# Designing a minibinder against FMN-dependent NADH:quinone oxidoreductase

Target, FMN-dependent NADH:quinone oxidoreductase: MNKTLVINAHPKIDDSSSASLQVFNCFLKAYKELIPDSEAIEQINLYSDEVPMVDKTVLSAWEKQRKEQELTREEKKVNDRMSEILQQFKRANTYVIVLPLHNFNIPSKLKDYMDNIMIARETFKYTENGSVGLLNDGRRMLVIQASGSIYTNNDWYTEVEYSHKYLKSMFNFLGIEDYQIIRAQGTAILEPNEVLQKAFKEAEEAASRLAAQEKILF

Starting binder: MKSKLFEFKHGGFVFLTYLEKEKDPDGEDYYELELYSYRENEKGKLKFISKAVIPIDTKEELKKYVKRVSKEFTEVDESEVNFEDIN

Modelled complex:
Amino acid sequence: MNKTLVINAHPKIDDSSSASLQVFNCFLKAYKELIPDSEAIEQINLYSDEVPMVDKTVLSAWEKQRKEQELTREEKKVNDRMSEILQQFKRANTYVIVLPLHNFNIPSKLKDYMDNIMIARETFKYTENGSVGLLNDGRRMLVIQASGSIYTNNDWYTEVEYSHKYLKSMFNFLGIEDYQIIRAQGTAILEPNEVLQKAFKEAEEAASRLAAQEKILF
Amino acid sequence: MKSKLFEFKHGGFVFLTYLEKEKDPDGEDYYELELYSYRENEKGKLKFISKAVIPIDTKEELKKYVKRVSKEFTEVDESEVNFEDIN
């Protein structure tokens, strides 16, 4: 059974005025119409659900696990939640990340999320020749990003679109080669309805591609 | 060496599938299916969208796969697939 995981990295969660969330809702509506009713769509909201950050408690838990020492109750609680997040990620084969671009990069809780899923022996492994990804089974990644500026003019903004560069590189590293980005960009520069209508069309096309491709792959 | 399995248009997209024969560390054969997806514009020009790679362990599983895809998409005719290039 195909499983889709929505990773909502928008700090406002469900704000109807947010460009990235509007484009995501357009995608989701089209996608649900095209996939079988039996297919699961799971969602994690990074700014309302518990997403542990790597802090002293987490570092202590990891060290104790390596030394086969007993965890405190607090350490066990955070470790169990991190494991839940990792397993939710691993059991999906289609991912949709929704984010506003903040300061040329991803929102901070999305970085926390990435730290929860980039786990040695689970999503990548060390080899004699460096690290290699373990998710080499045809998984697909869709990123829906909104930004005030335009990042596709092959100028300085393109060079510093670190959100896209980071996400693409890290998911490719994990073995997820099917990566697509929808950019609702230029909301501070261009006519907002033109930005949204273009992105809505892209979202509908992405839903159609993913649904058709699913039947080819799975 | 890549062998083309099928190519078809569906819903404004062009799908190309290739099969590549590979060897695991023990020297046993396995296959990787590569799916390329393109958007076709009004003038027939193709824009690359994505590539997906999945393993197919056996020739029998490959035949089942092709039969399934041809049932899902009328644009795919399993009789046109050249299984000889897979060996």

The site on the target has two parts. One is a helical surface running from E205 to L217, just before the terminal F218. The other comprises the loop segments N136–G138 and E177–D178, with the adjoining strand residues Y179 and Q180. The binder has 87 residues, so every higher number below belongs to the target.

In the starting design, the binder's F8, F13, F15 and L35 project from its β-sheet onto the target helix, while Y65, R68 and F73 gather around that helix's end. Strand 4 of the binder forms backbone hydrogen bonds with G138 and D178.

All structures and changes in binding described here are computed predictions, unconfirmed by experiment. Each round mutates the best design so far, called the template, and is compared with it.

## Around the end of the target helix

Round 1 tests R68Y, which is predicted to be severely damaging. In the template, R68 reaches from helix 1 of the binder to hydrogen bond with the backbone of K215 and I216. The end of a helix exposes carbonyl oxygens that suit a flexible, positively charged donor, and tyrosine probably cannot serve them in the same way. The variant yields no reliable model of the complex, and R68 stays.

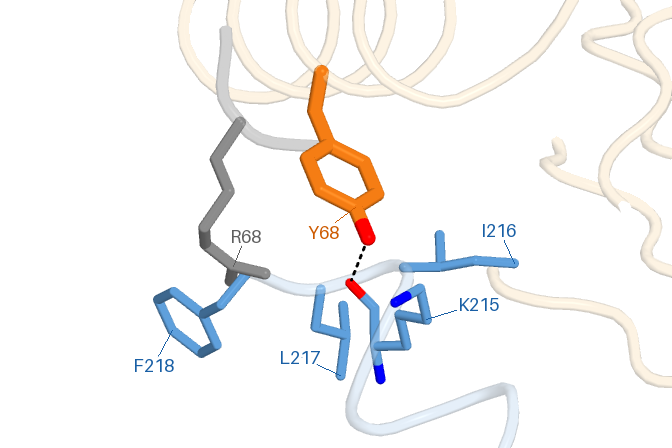
R68Y near target residues K215, I216, L217 and F218, with the old side chain in gray, the new one in orange and the target's residues in blue. Only one of the repeated predictions is pictured each time, with dashes for its possible hydrogen bonds; the text goes by what most predictions agree on, which may be fewer bonds.

In round 2, F8L scores far below the template. F8, on strand 1, rests against I216. Leucine is also hydrophobic, but it is shorter and lacks the flat ring, so size or shape may matter here. The variant's placement on the target is too uncertain to check this, and F8 is retained.

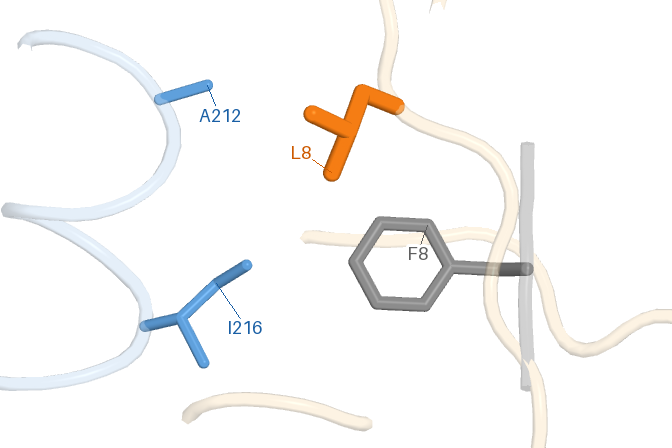
F8L laid onto the earlier design's pose, beside target residues A212 and I216.

## Strand 4 and the target's loops

Round 3 makes S50T, and the variant is predicted to bind better. S50, on strand 4, hydrogen bonds to D178 and R209 and lies against D178. Threonine preserves these interactions and adds packing against R209. Its extra methyl group and its preference for β-strands are both plausible sources of the gain. S50T enters the template.

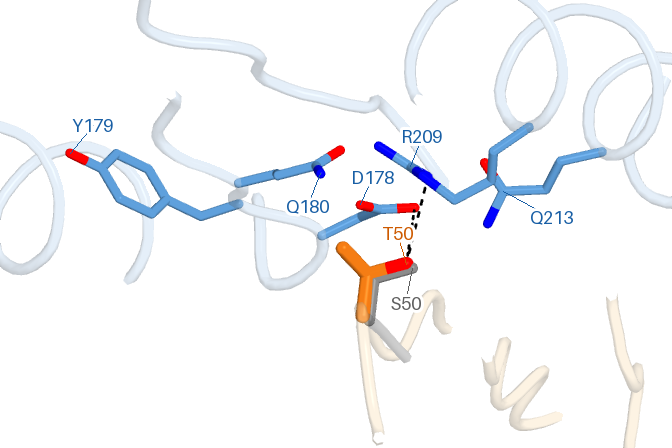
S50T with target residues D178, Y179, Q180, R209 and Q213.

The pair K51E/I54G, in round 4, ranks far worse. In the template, K51 forms a salt bridge with E177 and a backbone hydrogen bond with D178, while I54 contacts D137 and L217. Glutamate would put a negative charge beside an acidic loop, and glycine would remove the packing and loosen the strand. Either could explain why no dependable binding pose emerges. Neither mutation is kept.

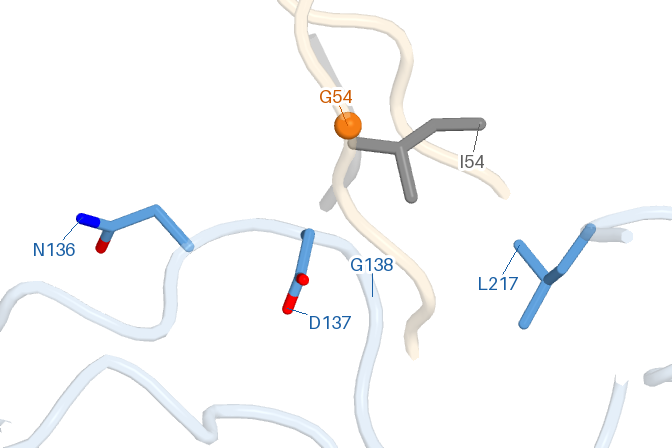
I54G laid onto the earlier design's pose, with target residues N136, D137, G138 and L217.

Round 5 introduces P55K, which is predicted to strengthen binding greatly. P55, further along strand 4, only grazes N136 and D137. K55 lies against N136 and makes a backbone hydrogen bond with it. Proline has no amide hydrogen to donate, so replacing it probably lets the strand pair further along the target, a benefit that may owe little to lysine's charge. Elsewhere, H10 settles against A212 and S37 gains a hydrogen bond to Q213. The template now includes P55K.

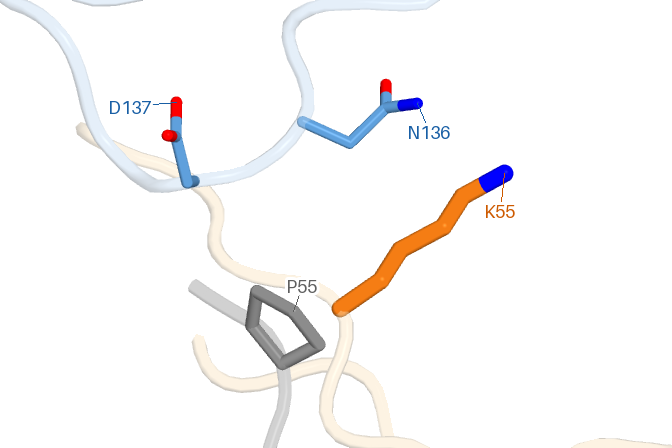
P55K beside target residues N136 and D137.

Round 6 combines A52S/I54K and scores above the template. A52 touches D178 and L217, and serine keeps both contacts while adding a hydrogen bond to D178. I54 packs against D137, G138 and L217, whereas K54 retains the D137 contact and hydrogen bonds to the backbone of D137 and L217. The contact between H10 and A212 is lost. Both new side chains offer donors to an oxygen-rich patch, but this round cannot divide the credit between them. Both are carried forward.

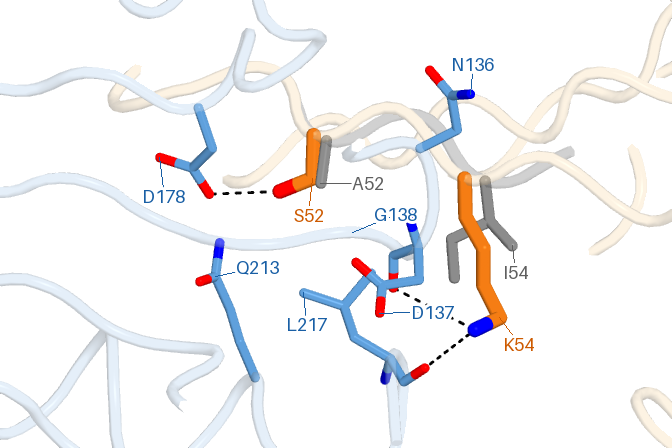
A52S/I54K among target residues N136, D137, G138, D178, Q213 and L217.

## Side chains along helix 1 and strand 4

K71E, in round 7, is predicted to be tolerated, with no appreciable gain. Position 71 lies on helix 1, and neither residue makes a persistent contact with the target. That probably explains why even a charge reversal matters so little. The template keeps K71.

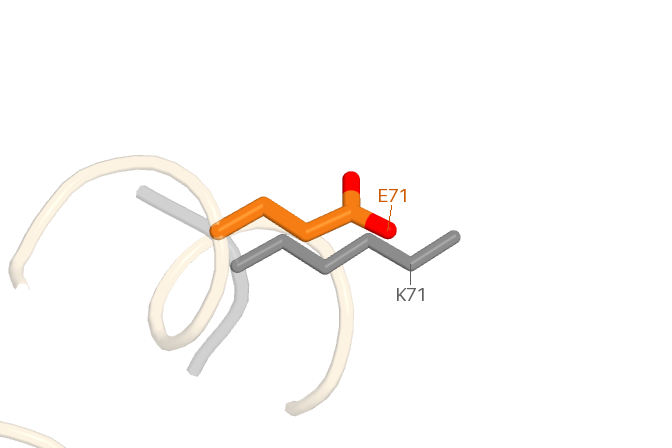
K71E, with no target residue close enough to be drawn.

Round 8 tries E72W, which scores level with the template. E72, also on helix 1, rests against K215, and the larger tryptophan reaches I216 as well. Contacts shift across the interface: H10 gains A212, F13 gains E205 and F15 gains R209, while L35 and S52 lose L217 and T50 loses its packing on R209. The added bulk seems to redistribute contacts without a net benefit, and it is not adopted.

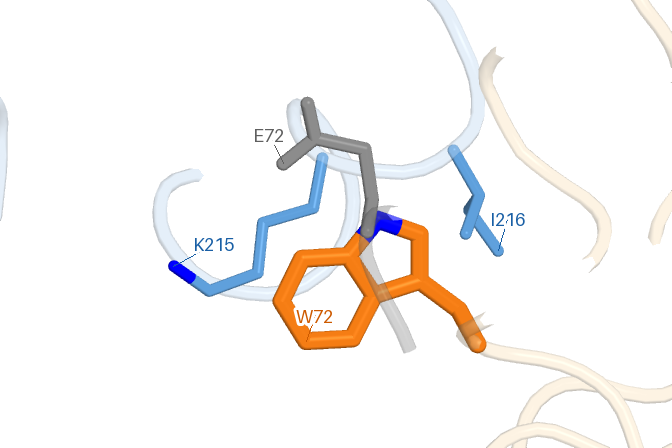
E72W near target residues K215 and I216, with the old binder laid onto the new pose.

In round 9, K51R leaves predicted binding essentially unchanged. Arginine reproduces both the salt bridge to E177 and the backbone hydrogen bond with D178. Either basic residue appears to suit this position, which is consistent with a charge penalty for K51E in round 4 but does not prove one. K51 remains.

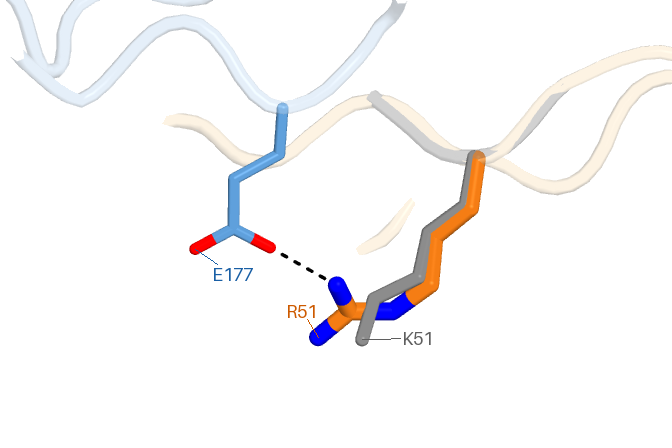
K51R beside target residue E177.

Round 10 makes V53N, and the variant ranks about the same. Valine and asparagine both lie against E177 and form a backbone hydrogen bond with G138. That bond uses only main-chain atoms, which may be why a polar side chain can stand in for a hydrophobic one. The template retains V53.

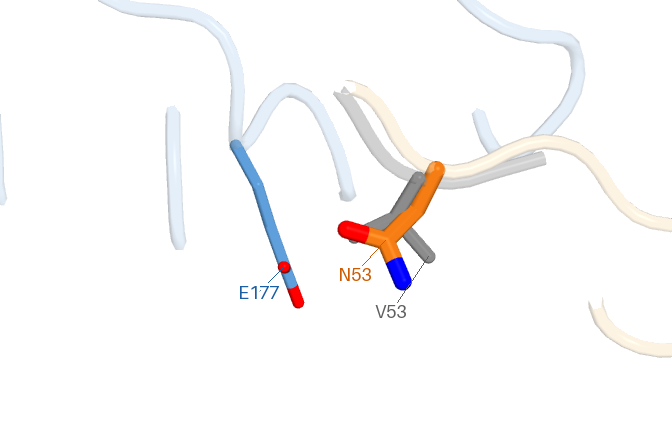
V53N beside target residue E177.

## The sheet face and its surroundings

Round 11 pairs H10D/S52A, and this variant is predicted to bind much worse. H10, in a binder loop, hardly reaches A212, while D10 forms a hydrogen bond to S208. Returning position 52 to alanine removes its hydrogen bond to D178 and its contact with L217. F13 also loses S208 and R209, and F15 loses A212. New contacts from F8 to A212, V69 to I216 and T50 to the backbone of Y179 evidently do not compensate. The result fits a useful role for the S52 hydroxyl, although D10 could equally be responsible. Both mutations are discarded.

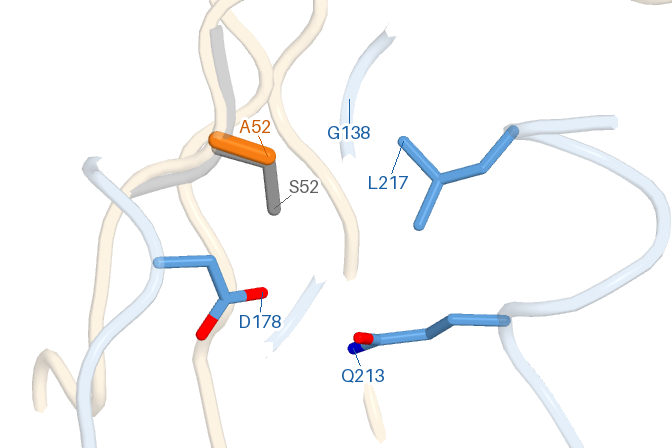
S52A with target residues G138, D178, Q213 and L217.

F13M, tested in round 12, is predicted to be neutral. On strand 2, F13 lies across S208 and R209. Methionine keeps only the R209 contact, while R39 gains a hydrogen bond to the backbone of E205. An aromatic ring therefore seems unnecessary at position 13, but with nothing gained, F13 stays.

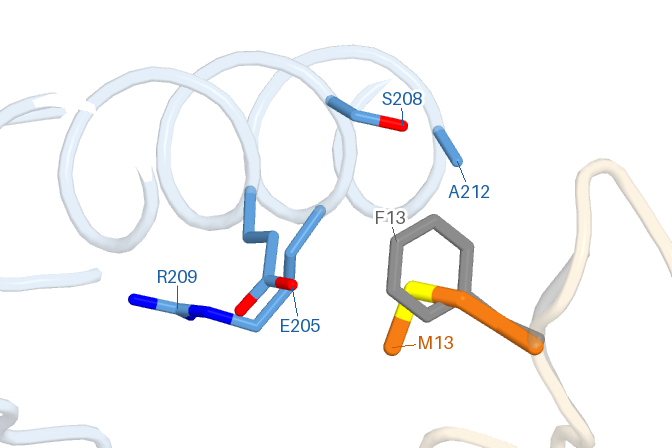
F13M near target residues E205, S208, R209 and A212.

In round 13, R39N/T50K is predicted to weaken binding sharply. R39, on strand 3, makes only marginal contact with E205 in this template, and asparagine makes no lasting contact. K50 gives up threonine's hydrogen bond to D178, bonding instead to the backbone of Y179 and lying against D178, Q180 and R209. Its neighbours suffer: K51 loses both its salt bridge and its backbone hydrogen bond, and S52 no longer packs against D178. A long side chain at position 50 may push strand 4 out of place, though R39N cannot be excluded as a cause. The template is unchanged.

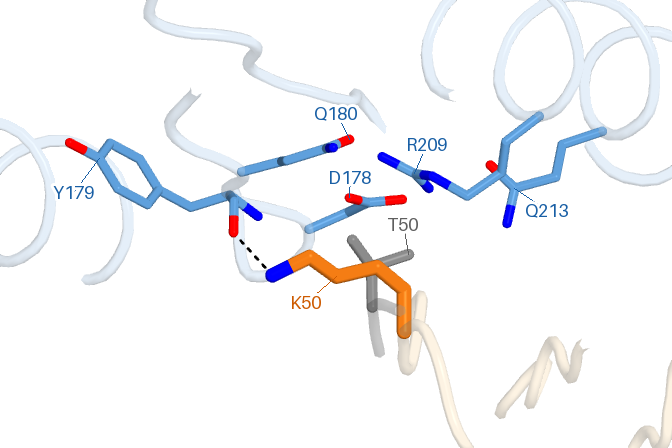
T50K with target residues D178, Y179, Q180, R209 and Q213.

Round 14 tests K54L, which scores about the same as the template. Leucine still contacts D137 but cannot make lysine's hydrogen bonds to the backbone of D137 and L217. Those bonds thus appear dispensable, which points indirectly to A52S as the more useful mutation of round 6. K54 is retained.

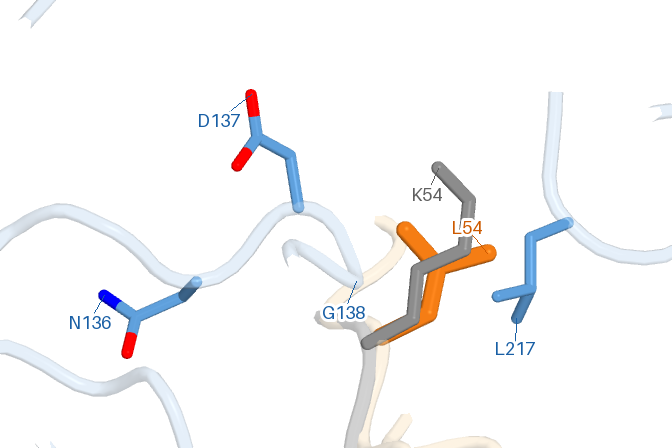
K54L near target residues N136, D137, G138 and L217.

With P25N in round 15, predicted binding is little altered. Neither residue at this loop position holds a contact with the target. Unlike the replacement at position 55, removing this proline creates no pairing across the interface, and the mutation is left out.

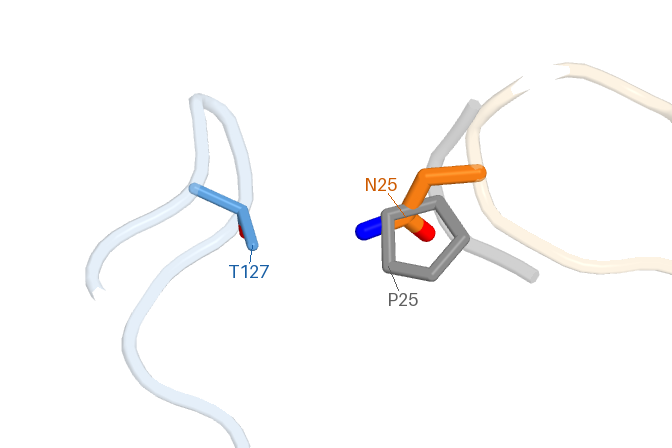
P25N with target residue T127.

Round 16 combines F13H/K54Y and ranks worse. H13 contacts S208 and R209, as phenylalanine does, and also E205. Y54 lies against D137 and F218 without lysine's hydrogen bonds. S37 gains a contact with R209, but K51 loses its salt bridge to E177 and R68 loses contact with F218. Since leucine is tolerated at position 54, the missing hydrogen bonds are an unlikely explanation by themselves. Tyrosine's bulk or histidine's polarity may be at fault, and neither mutation is adopted.

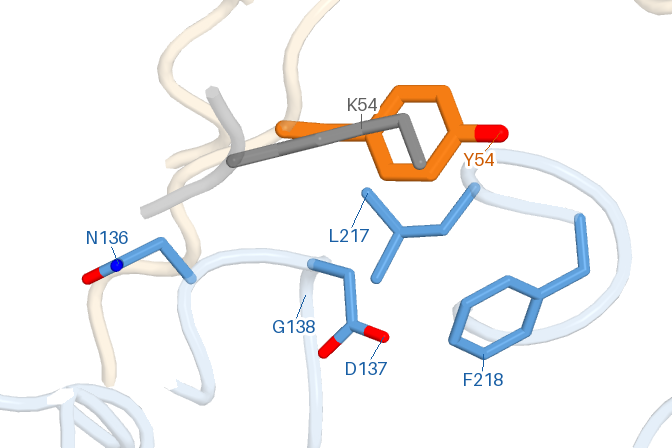
K54Y near target residues N136, D137, G138, L217 and F218.

E72L, in round 17, ranks alongside the template. Leucine rests against K215 as glutamate does, while the neighbouring F73 loses its own contact with K215. With glutamate, tryptophan and leucine all faring alike, position 72 appears to place little demand on charge or size. E72 stays.

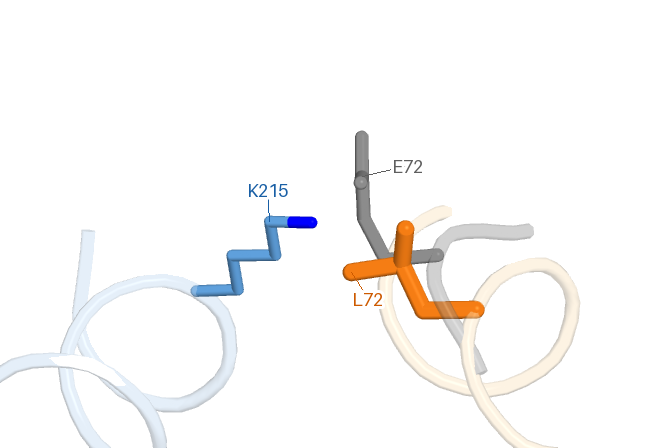
E72L beside target residue K215.

Round 18 introduces F15L, which is predicted to be advantageous. F15, on strand 2, packs against A212, Q213 and I216, yet leucine keeps no steady contact with the target. F8 shifts from I216 to R209 and A212, F13 loses S208 and R209, and R39 gains a hydrogen bond to the backbone of E205. The smaller residue may let the sheet settle differently against the helix, but the contacts alone do not explain the improvement. F15L joins the template.

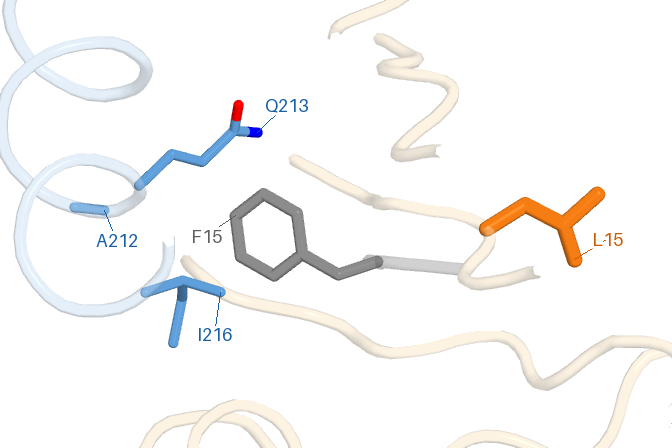
F15L near target residues A212, Q213 and I216.

## The assembled interface

The best design carries F15L/S50T/A52S/I54K/P55K. It is predicted to bind far better than the starting design, and its interface is modelled with confidence.

Final binder: MKSKLFEFKHGGFVLLTYLEKEKDPDGEDYYELELYSYRENEKGKLKFITKSVKKIDTKEELKKYVKRVSKEFTEVDESEVNFEDIN

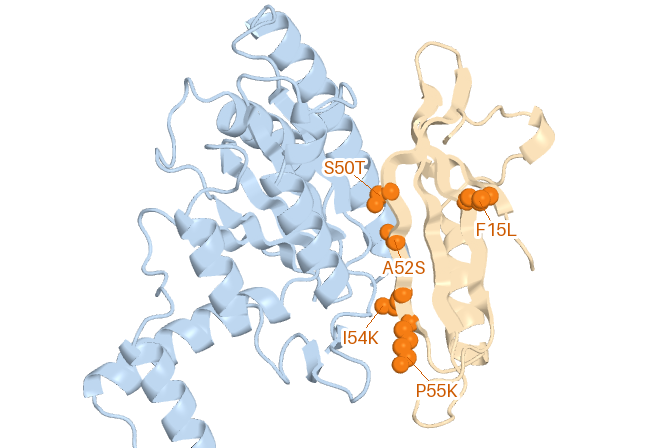
The whole final complex, with the target in pale blue, the binder in pale orange and the side chains that differ from the start as orange spheres.

## What the target asks of a binder

Along the target's loops, the predictions favor a strand that pairs through its backbone, from binder position 51 at D178 to position 55 at N136. Position 55 does far better with lysine than with proline, probably because its backbone is free to bond. Small hydroxyl-bearing side chains suit D178, with direct support for T50 and indirect support for S52. Lysine or arginine at position 51 complements E177, and position 54 accepts lysine or leucine.

Along the target helix, the predictions favor phenylalanine at position 8 and arginine at position 68, where it bonds to the backbone of I216. L35, V69 and F73 supply further hydrophobic packing around A212, I216 and L217. More contact is not always better, since position 15 prefers leucine to phenylalanine. Positions 25, 53, 71 and 72 tolerate the substitutions tried, as does position 13 with methionine.

The clearest mutations to avoid are R68Y and F8L. K51E/I54G, H10D/S52A, R39N/T50K and, less severely, F13H/K54Y are also predicted to be damaging, though only as pairs whose individual effects remain unresolved.